Designing an antibody Fv against ribosomal protein bS16

Target, small ribosomal subunit protein bS16 of Campylobacter fetus subsp. fetus: MATVVRLTRMGRNKRPFYRIVVTDSRKRRDSGWIESIGYYNPMVEPEVVKVDADRLAYWKSVGAKLSDRVARITK

Starting Fv: VH: QVQLVQSGAEVKKPGASVKVSCKAFGYTFTDYAMHWVRQAPGQGLEWVGWIELDFGITRYAQKFQGRVTMTRDTSISTAYMELSRLRSDDTAVYYCARSDAITFSALDSWGQGTMVTVSS VL: DIQMTQSPSSVSASVGDRVTIACQASQYIYFQLNWYQQRPGKAPQLLIYKANNLDSGVPSRFSGSGSGTDFTLTINSLQPEDFATYYCQQSSSEPWTFGGGTKLEIK

Computed backbone of the complex, before any changes:
């Protein structure tokens, strides 16, 4: 299983709002998620990132890959 | 003690609008999302949509898109659902229910429900 | 949309019985399955979240199991206050959807 932590878009055109989710990278983007671990709002200054740090650490420890965007916003 | 207290029953005519309020007690309002779920008499549960309470981002079930508006006032910890162009098949009990904004899974606390009756 | 199918639609049982209610998802939902109890004239209340975790204050006679597409709710040693309708609900994908309900009648 290729597990990834990625953003899933909740907002519509030009109004991005994201949920931070753990998914199987081989499944379609809209087929659901294993776990929701946070959200990201890039439309405010400063940007808002809310993430369950313990769950993120767990998934990283078992080999989940973070998308480039998730890696950047969770530094 | 977590509690969600909804506004009282409404009787409306077809074509009117109704706005239901849901006031939250006993927790940090913006740590949660607020969902609205309805139940027609003798029927099951139907998800209407949700609102993220910090920023007001909304998602609605397709069948309600264009007729429902969800809002909140964080200063009084209150969420609202407004349904317009009412029809008789909108007669139902409308519940607010919260989910943790991060885990976004279970509806762990529910309001008492608001009966909305649409009749000529 | 993910359809949630509950069975049976109703069941009659006696105090002390063990009752099992099934819920099946039309798509793989991992463990993102919740169970609610609704007593007559009352709002639903969360019983079990993420398939098998008991919500705070819920009696231990309730349990949940399953993953993927097939889930069960079990009530051991049925009590008179368990007369209610039970709903499963998936939270893996929007729109969130409920099963049709199972009405439990106490003999």
């Amino acid at each position: 299983m290729a597990t990834v932590v990625r953003l899933t878009r909740m907002g519509r055109n030009k109004r991005p709002f994201y949920r931070i989710v753990v998914t199987d990278s081989r499944k379609r983007r809209d087929s659901g998620w294993i776990e929701s671990i946070g959200y990201y709002n890039p439309m405010v200054e400063p940007e808002v990132v809310k993430v369950d740090a313990d769950r993120l650490a767990y998934w990283k420890s078992v080999g989940a890959k973070l998308s480039d965007r998730v890696a950047r916003i969770t530094k | 003690q977590v509690q969600l207290v909804q506004s009282g029953a409404e009787v409306k005519k077809p074509g009117a609008s109704v706005k239901v309020s849901c006031k939250a007690f006993g927790y940090t309002f913006t740590d949660y999302a607020m969902h609205w779920v309805r139940q027609a008499p003798g029927q099951g549960l139907e998800w209407v949509g949700w609102i993220e309470l910090d920023f007001g981002i909304t998602r609605y079930a397709q069948k309600f898109q264009g007729r429902v508006t969800m809002t909140r006032d964080t200063s009084i910890s209150t969420a609202y659902m407004e349904l317009s162009r009412l029809r008789s098949d909108d007669t139902a009990v409308y519940y607010c229910a919260r989910s943790d904004a991060i885990t976004f899974s279970a509806l762990d606390s529910w309001g008492q429900g608001t009966m909305v009756t649409v009749s000529s | 949309d993910i359809q949630m199918t509950q069975s049976p639609s109703s069941v009659s049982a006696s105090v002390g019985d063990r009752v099992t209610i099934a819920c099946q998802a039309s798509q793989y939902i991992y463990f993102q399955l919740n169970w609610y109890q609704q007593r007559p004239g009352k709002a639903p209340q969360l019983l079990i979240y993420k398939a098998n975790n008991l919500d705070s204050g819920v009696p231990s006679r309730f349990s949940g199991s399953g993953s993927g597409t097939d889930f069960t709710l079990t009530i051991n040693s049925l009590q008179p206050e368990d007369f209610a309708t039970y709903y499963c609900q998936q939270s893996s994908s929007e729109p969130w959807t409920f099963g049709g309900g199972t009405k439990l009648e106490i003999k």

The site spans target strands carrying Arg19 and Ile34 to Tyr39, and loops carrying Met10, Phe17, Lys27 and Trp33. Numbering is sequential along each chain, not by an antibody scheme. All structures and outcomes here are computed, not measured, and real binding may differ. Each variant is made from and compared with the incumbent, the best design so far.

1. Q: How do heavy-chain Asp54 to Glu and light-chain Ser93 to Thr alter recognition? A: Predicted recognition is essentially unchanged. The longer Glu54 in CDR-H2 reaches a hydrogen bond with target Tyr39, while position 93 in CDR-L3 still only grazes the target. Neither edit is kept.

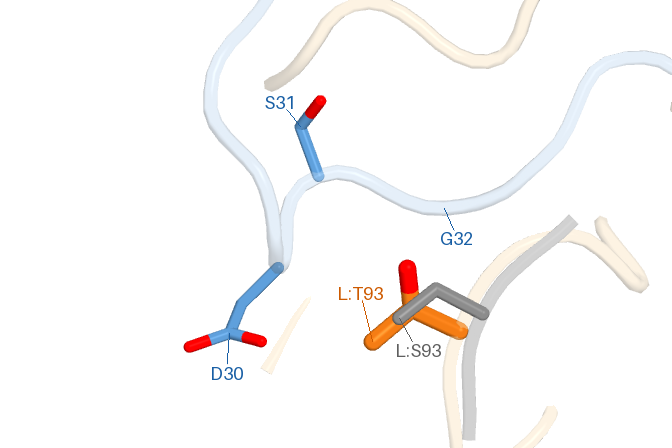
Light-chain Ser93 to Thr, with the old side chain gray, the new orange, and target Asp30, Ser31 and Gly32 blue. The close-ups each come from a single predicted structure, whose polar contacts are dashed; a bond that most other predictions lack is treated as absent in the text.

2. Q: Do heavy-chain Ile57 to Asn and light-chain Ser92 to Val improve complementarity? A: No, predicted binding worsens. Heavy-chain Asn57 loosens contact with target Phe17, and light-chain Val92 trades hydrogen bonds to the target's Trp33 backbone for packing against Gly32. Either loss could matter, and the incumbent stays.

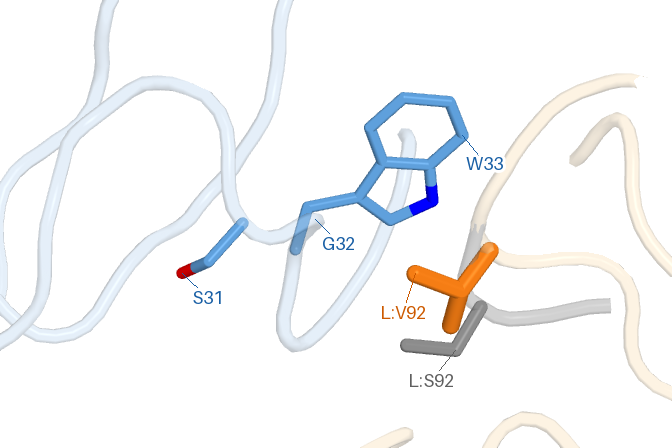
Light-chain Ser92 to Val beside target Ser31, Gly32 and Trp33.

3. Q: How does binding shift, if at all, with light-chain Ser92 to Val and Ser93 to Thr? A: Modelled binding hardly shifts. The hydrogen bonds to target Trp33 disappear again, perhaps offset by a new salt bridge between light-chain Lys50 and target Glu35. Both edits are dropped.

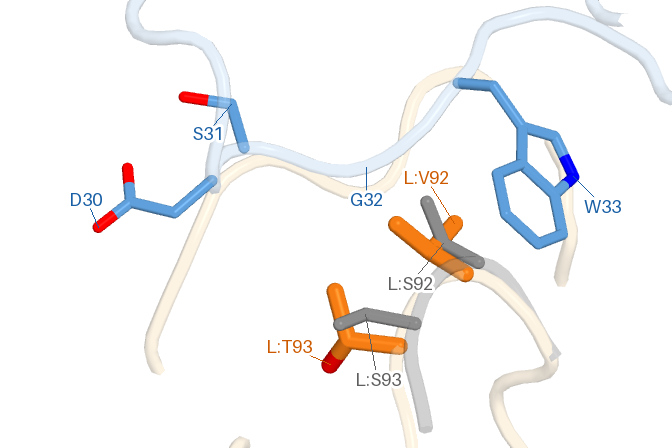
Light-chain Ser92 to Val and Ser93 to Thr beside target Asp30 through Trp33.

4. Q: What is the binding outcome of heavy-chain Asp54 to Lys and Thr103 to Ser? A: Predicted binding is about the same. Before and after, these positions only brush target Tyr39 and Ser36 respectively, which may explain why even a charge reversal is tolerated. The incumbent stays.

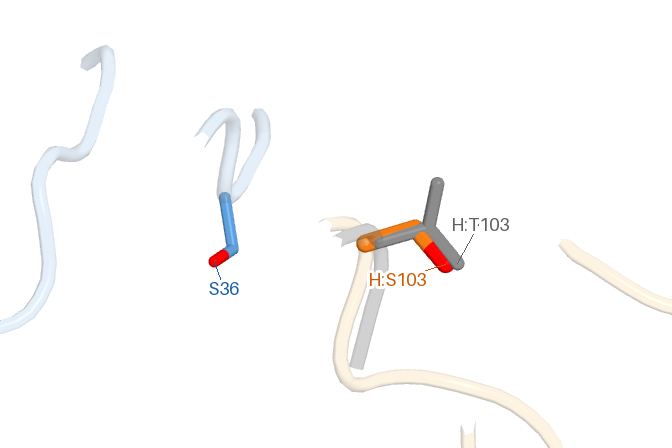
Heavy-chain Thr103 to Ser beside target Ser36.

5. Q: Do heavy-chain Ile57 to Asn and light-chain Pro95 to Val strengthen, weaken or preserve binding? A: They strengthen it, by this prediction. Here Asn57 still rests against target Phe17, and heavy-chain Ile102 gains contact with target Tyr39. Light-chain position 95 makes no lasting target contact in either form, so the cause is unclear. Both edits carry forward.

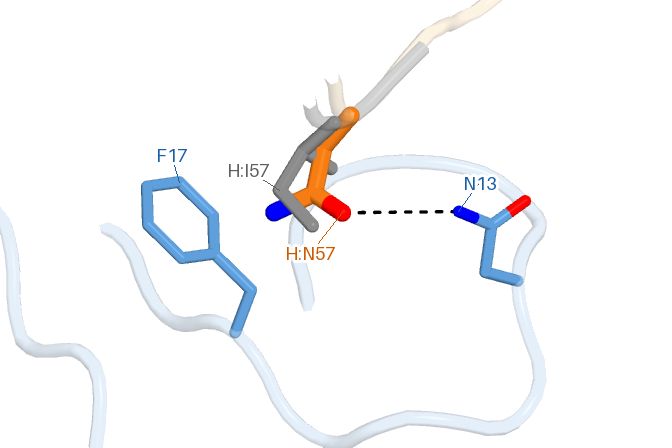
Heavy-chain Ile57 to Asn beside target Asn13 and Phe17.

6. Q: How do heavy-chain Phe104 to Glu and light-chain Tyr28 to Trp alter recognition? A: Predicted recognition worsens greatly. Phe104 in CDR-H3 lies against target Met10, Arg19 and Trp33; glutamate forms a salt bridge with Arg19 but abandons the others. Trp28 in CDR-L1 loosens contact with target Lys27. Charge pairing seems a poor substitute for the ring's nonpolar surface, and neither edit is kept.

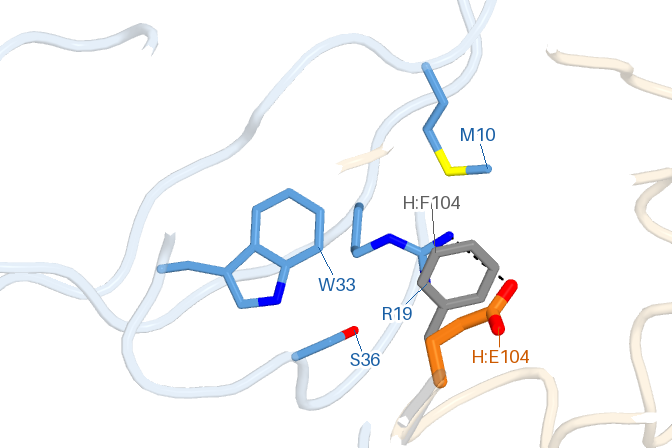
Heavy-chain Phe104 to Glu beside target Met10, Arg19, Trp33 and Ser36.

7. Q: Do heavy-chain Ala101 to Arg and light-chain Tyr28 to Trp improve complementarity? A: No, expected binding is about unchanged. Arg101 in CDR-H3 retains alanine's contacts and adds a hydrogen bond to target Tyr39, while Trp28 again only skims target Lys27. Tolerance of Trp28 here points to heavy-chain Glu104 as the previous variant's main problem. The incumbent stays.

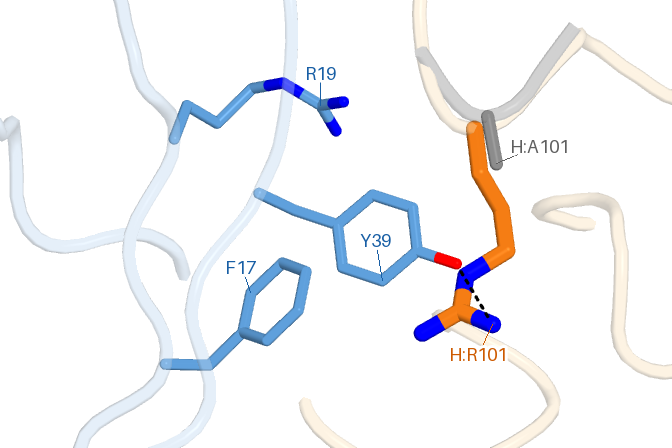
Heavy-chain Ala101 to Arg beside target Phe17, Arg19 and Tyr39.

8. Q: How does binding shift, if at all, with heavy-chain Glu52 to Ile and light-chain Ser92 to Ala? A: Computed binding stays about level. Position 52 in CDR-H2 exchanges target Phe17 for Met10. Light-chain Ala92 lacks serine's hydroxyl but keeps the backbone pairing with target Trp33 and meets Gly32. Neither edit is kept.

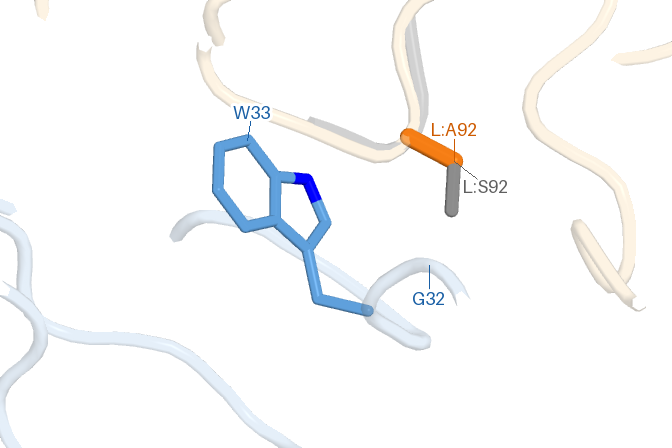
Light-chain Ser92 to Ala beside target Gly32 and Trp33.

9. Q: What is the binding outcome of heavy-chain Asp54 to Glu and light-chain Ser92 to Val? A: Predicted binding improves. Glu54 hydrogen-bonds to target Tyr39, which aspartate scarcely reaches. Val92 sits against target Gly32, this time preserving the backbone pairing with Trp33. Earlier variants with either edit show no gain, so the combination or the changed background probably matters. Both carry forward.

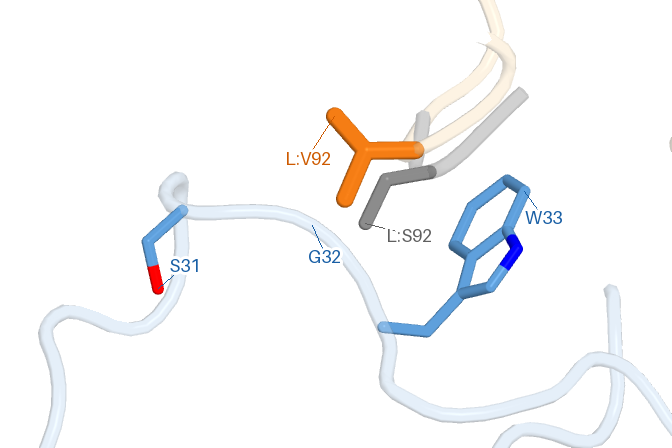
Light-chain Ser92 to Val beside target Ser31, Gly32 and Trp33.

10. Q: Do heavy-chain Glu52 to Phe and light-chain Tyr30 to Phe strengthen, weaken or preserve binding? A: They strengthen it slightly, as modelled. Where Glu52 only grazes target Phe17, the new ring spans target Met10 and Tyr39, plausible partners for a nonpolar side chain. Light-chain Phe30 keeps tyrosine's contacts, and light-chain Glu94 gains a salt bridge with target Arg19. Both edits carry forward.

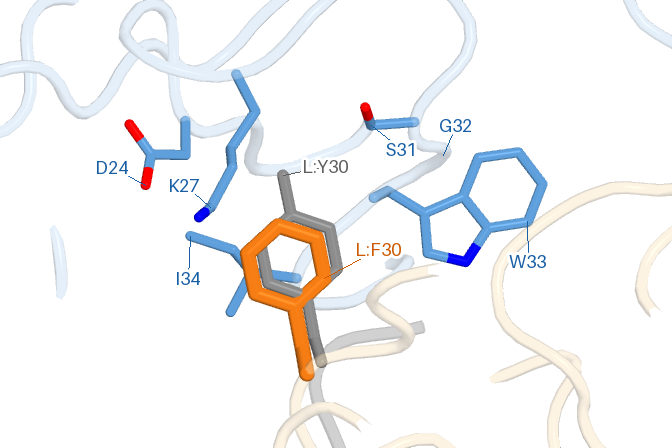
Light-chain Tyr30 to Phe beside target Asp24, Lys27, Trp33 and Ile34.

11. Q: How do heavy-chain Phe52 to Asp and light-chain Phe30 to Tyr alter recognition? A: Predicted recognition worsens. The short, charged Asp52 gives up target Met10 and Tyr39, and light-chain Glu94 loses its salt bridge. Light-chain position 30 keeps its partners, making the heavy-chain edit the likelier cause. The incumbent stays.

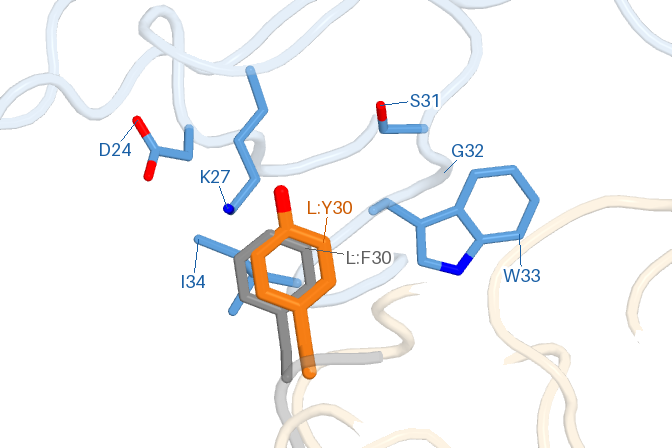
Light-chain Phe30 to Tyr beside target Asp24, Lys27, Trp33 and Ile34.

12. Q: Do light-chain Val92 to Ala and Ser93 to Thr improve complementarity? A: No, modelled binding is about unchanged. Alanine reproduces valine's contacts with target Gly32 and Trp33, suggesting that bulk is unnecessary here, while threonine touches Trp33 more lightly than serine does. Both edits are dropped.

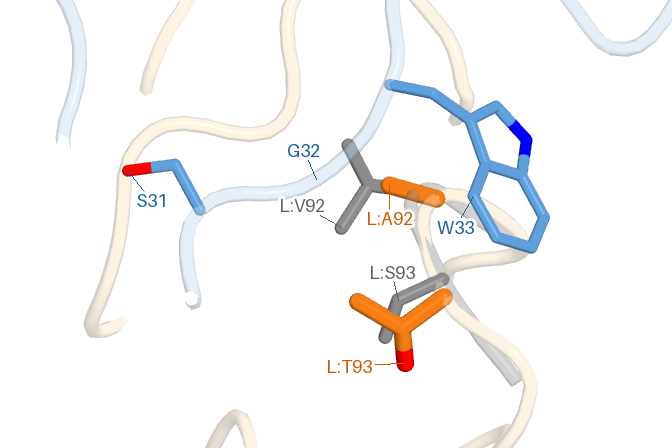
Light-chain Val92 to Ala and Ser93 to Thr beside target Ser31, Gly32 and Trp33.

13. Q: How does binding shift, if at all, with heavy-chain Ala101 to Leu and light-chain Tyr28 to Asp? A: Predicted binding shifts downward. Asp28 gains a salt bridge with target Lys27, but heavy-chain Phe52 and Glu54 lose their hold on target Tyr39. Branched Leu101, also against that tyrosine, may crowd them, although arginine is tolerated there before those two residues are introduced. The incumbent stays.

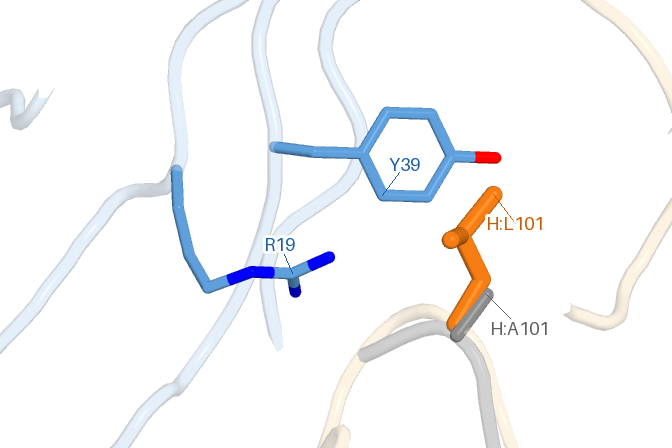
Heavy-chain Ala101 to Leu beside target Arg19 and Tyr39.

14. Q: What is the binding outcome of heavy-chain Phe52 to Ile and light-chain Ser91 to Phe? A: Predicted binding is impaired. Ile52 meets target Phe17 instead of Met10 and Tyr39, while Phe91 in CDR-L3, like serine, only brushes target Trp33. Losing the heavy-chain ring is a plausible cause, though the edits are not separated. Neither is kept.

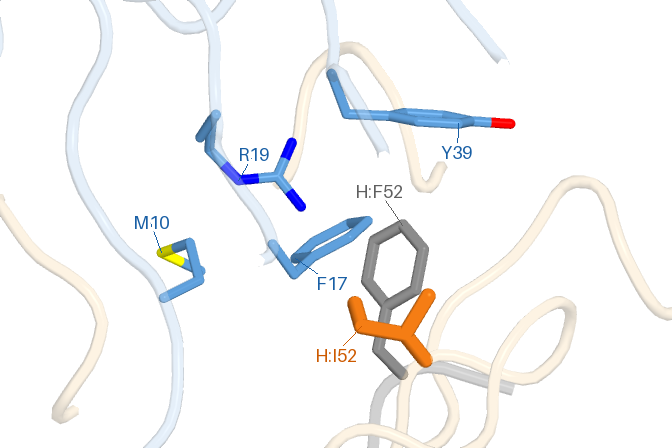
Heavy-chain Phe52 to Ile beside target Met10, Phe17, Arg19 and Tyr39.

The best design overall is variant 10, predicted to bind far better than the start. It carries heavy-chain Phe52, Glu54 and Asn57 with light-chain Phe30, Val92 and Val95.

Final Fv: VH: QVQLVQSGAEVKKPGASVKVSCKAFGYTFTDYAMHWVRQAPGQGLEWVGWIFLEFGNTRYAQKFQGRVTMTRDTSISTAYMELSRLRSDDTAVYYCARSDAITFSALDSWGQGTMVTVSS VL: DIQMTQSPSSVSASVGDRVTIACQASQYIFFQLNWYQQRPGKAPQLLIYKANNLDSGVPSRFSGSGSGTDFTLTINSLQPEDFATYYCQQSVSEVWTFGGGTKLEIK

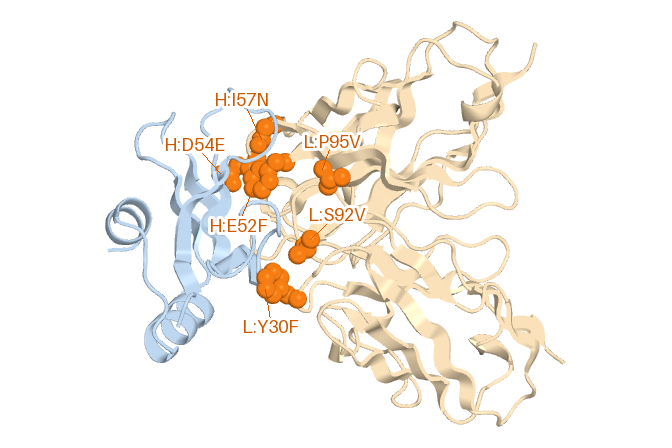
The final complex, with the target pale blue, the binder pale orange and side chains that differ from the start as orange spheres.

The predictions favor aromatic side chains across this site: heavy-chain Trp50 and Phe52 against target Met10, heavy-chain Phe55 against target Phe17 and Tyr39, heavy-chain Phe104 against target Arg19 and Trp33, and light-chain Phe30 or Tyr30 against target Lys27, Trp33 and Ile34. Around target Tyr39, they favor heavy-chain Phe52 alongside a hydrogen-bonding Glu54, a small Ala101 and a nonpolar Ile102. Valine or alanine suits light-chain position 92, whose backbone pairs with target Trp33, while acidic light-chain Glu94 meets target Arg19.

The predictions disfavor variants that replace the heavy-chain rings at 52 or 104, or that combine heavy-chain Leu101 with light-chain Asp28, and a new salt bridge does not guarantee a gain. Because the edits come in pairs, preferences at single positions remain inferences.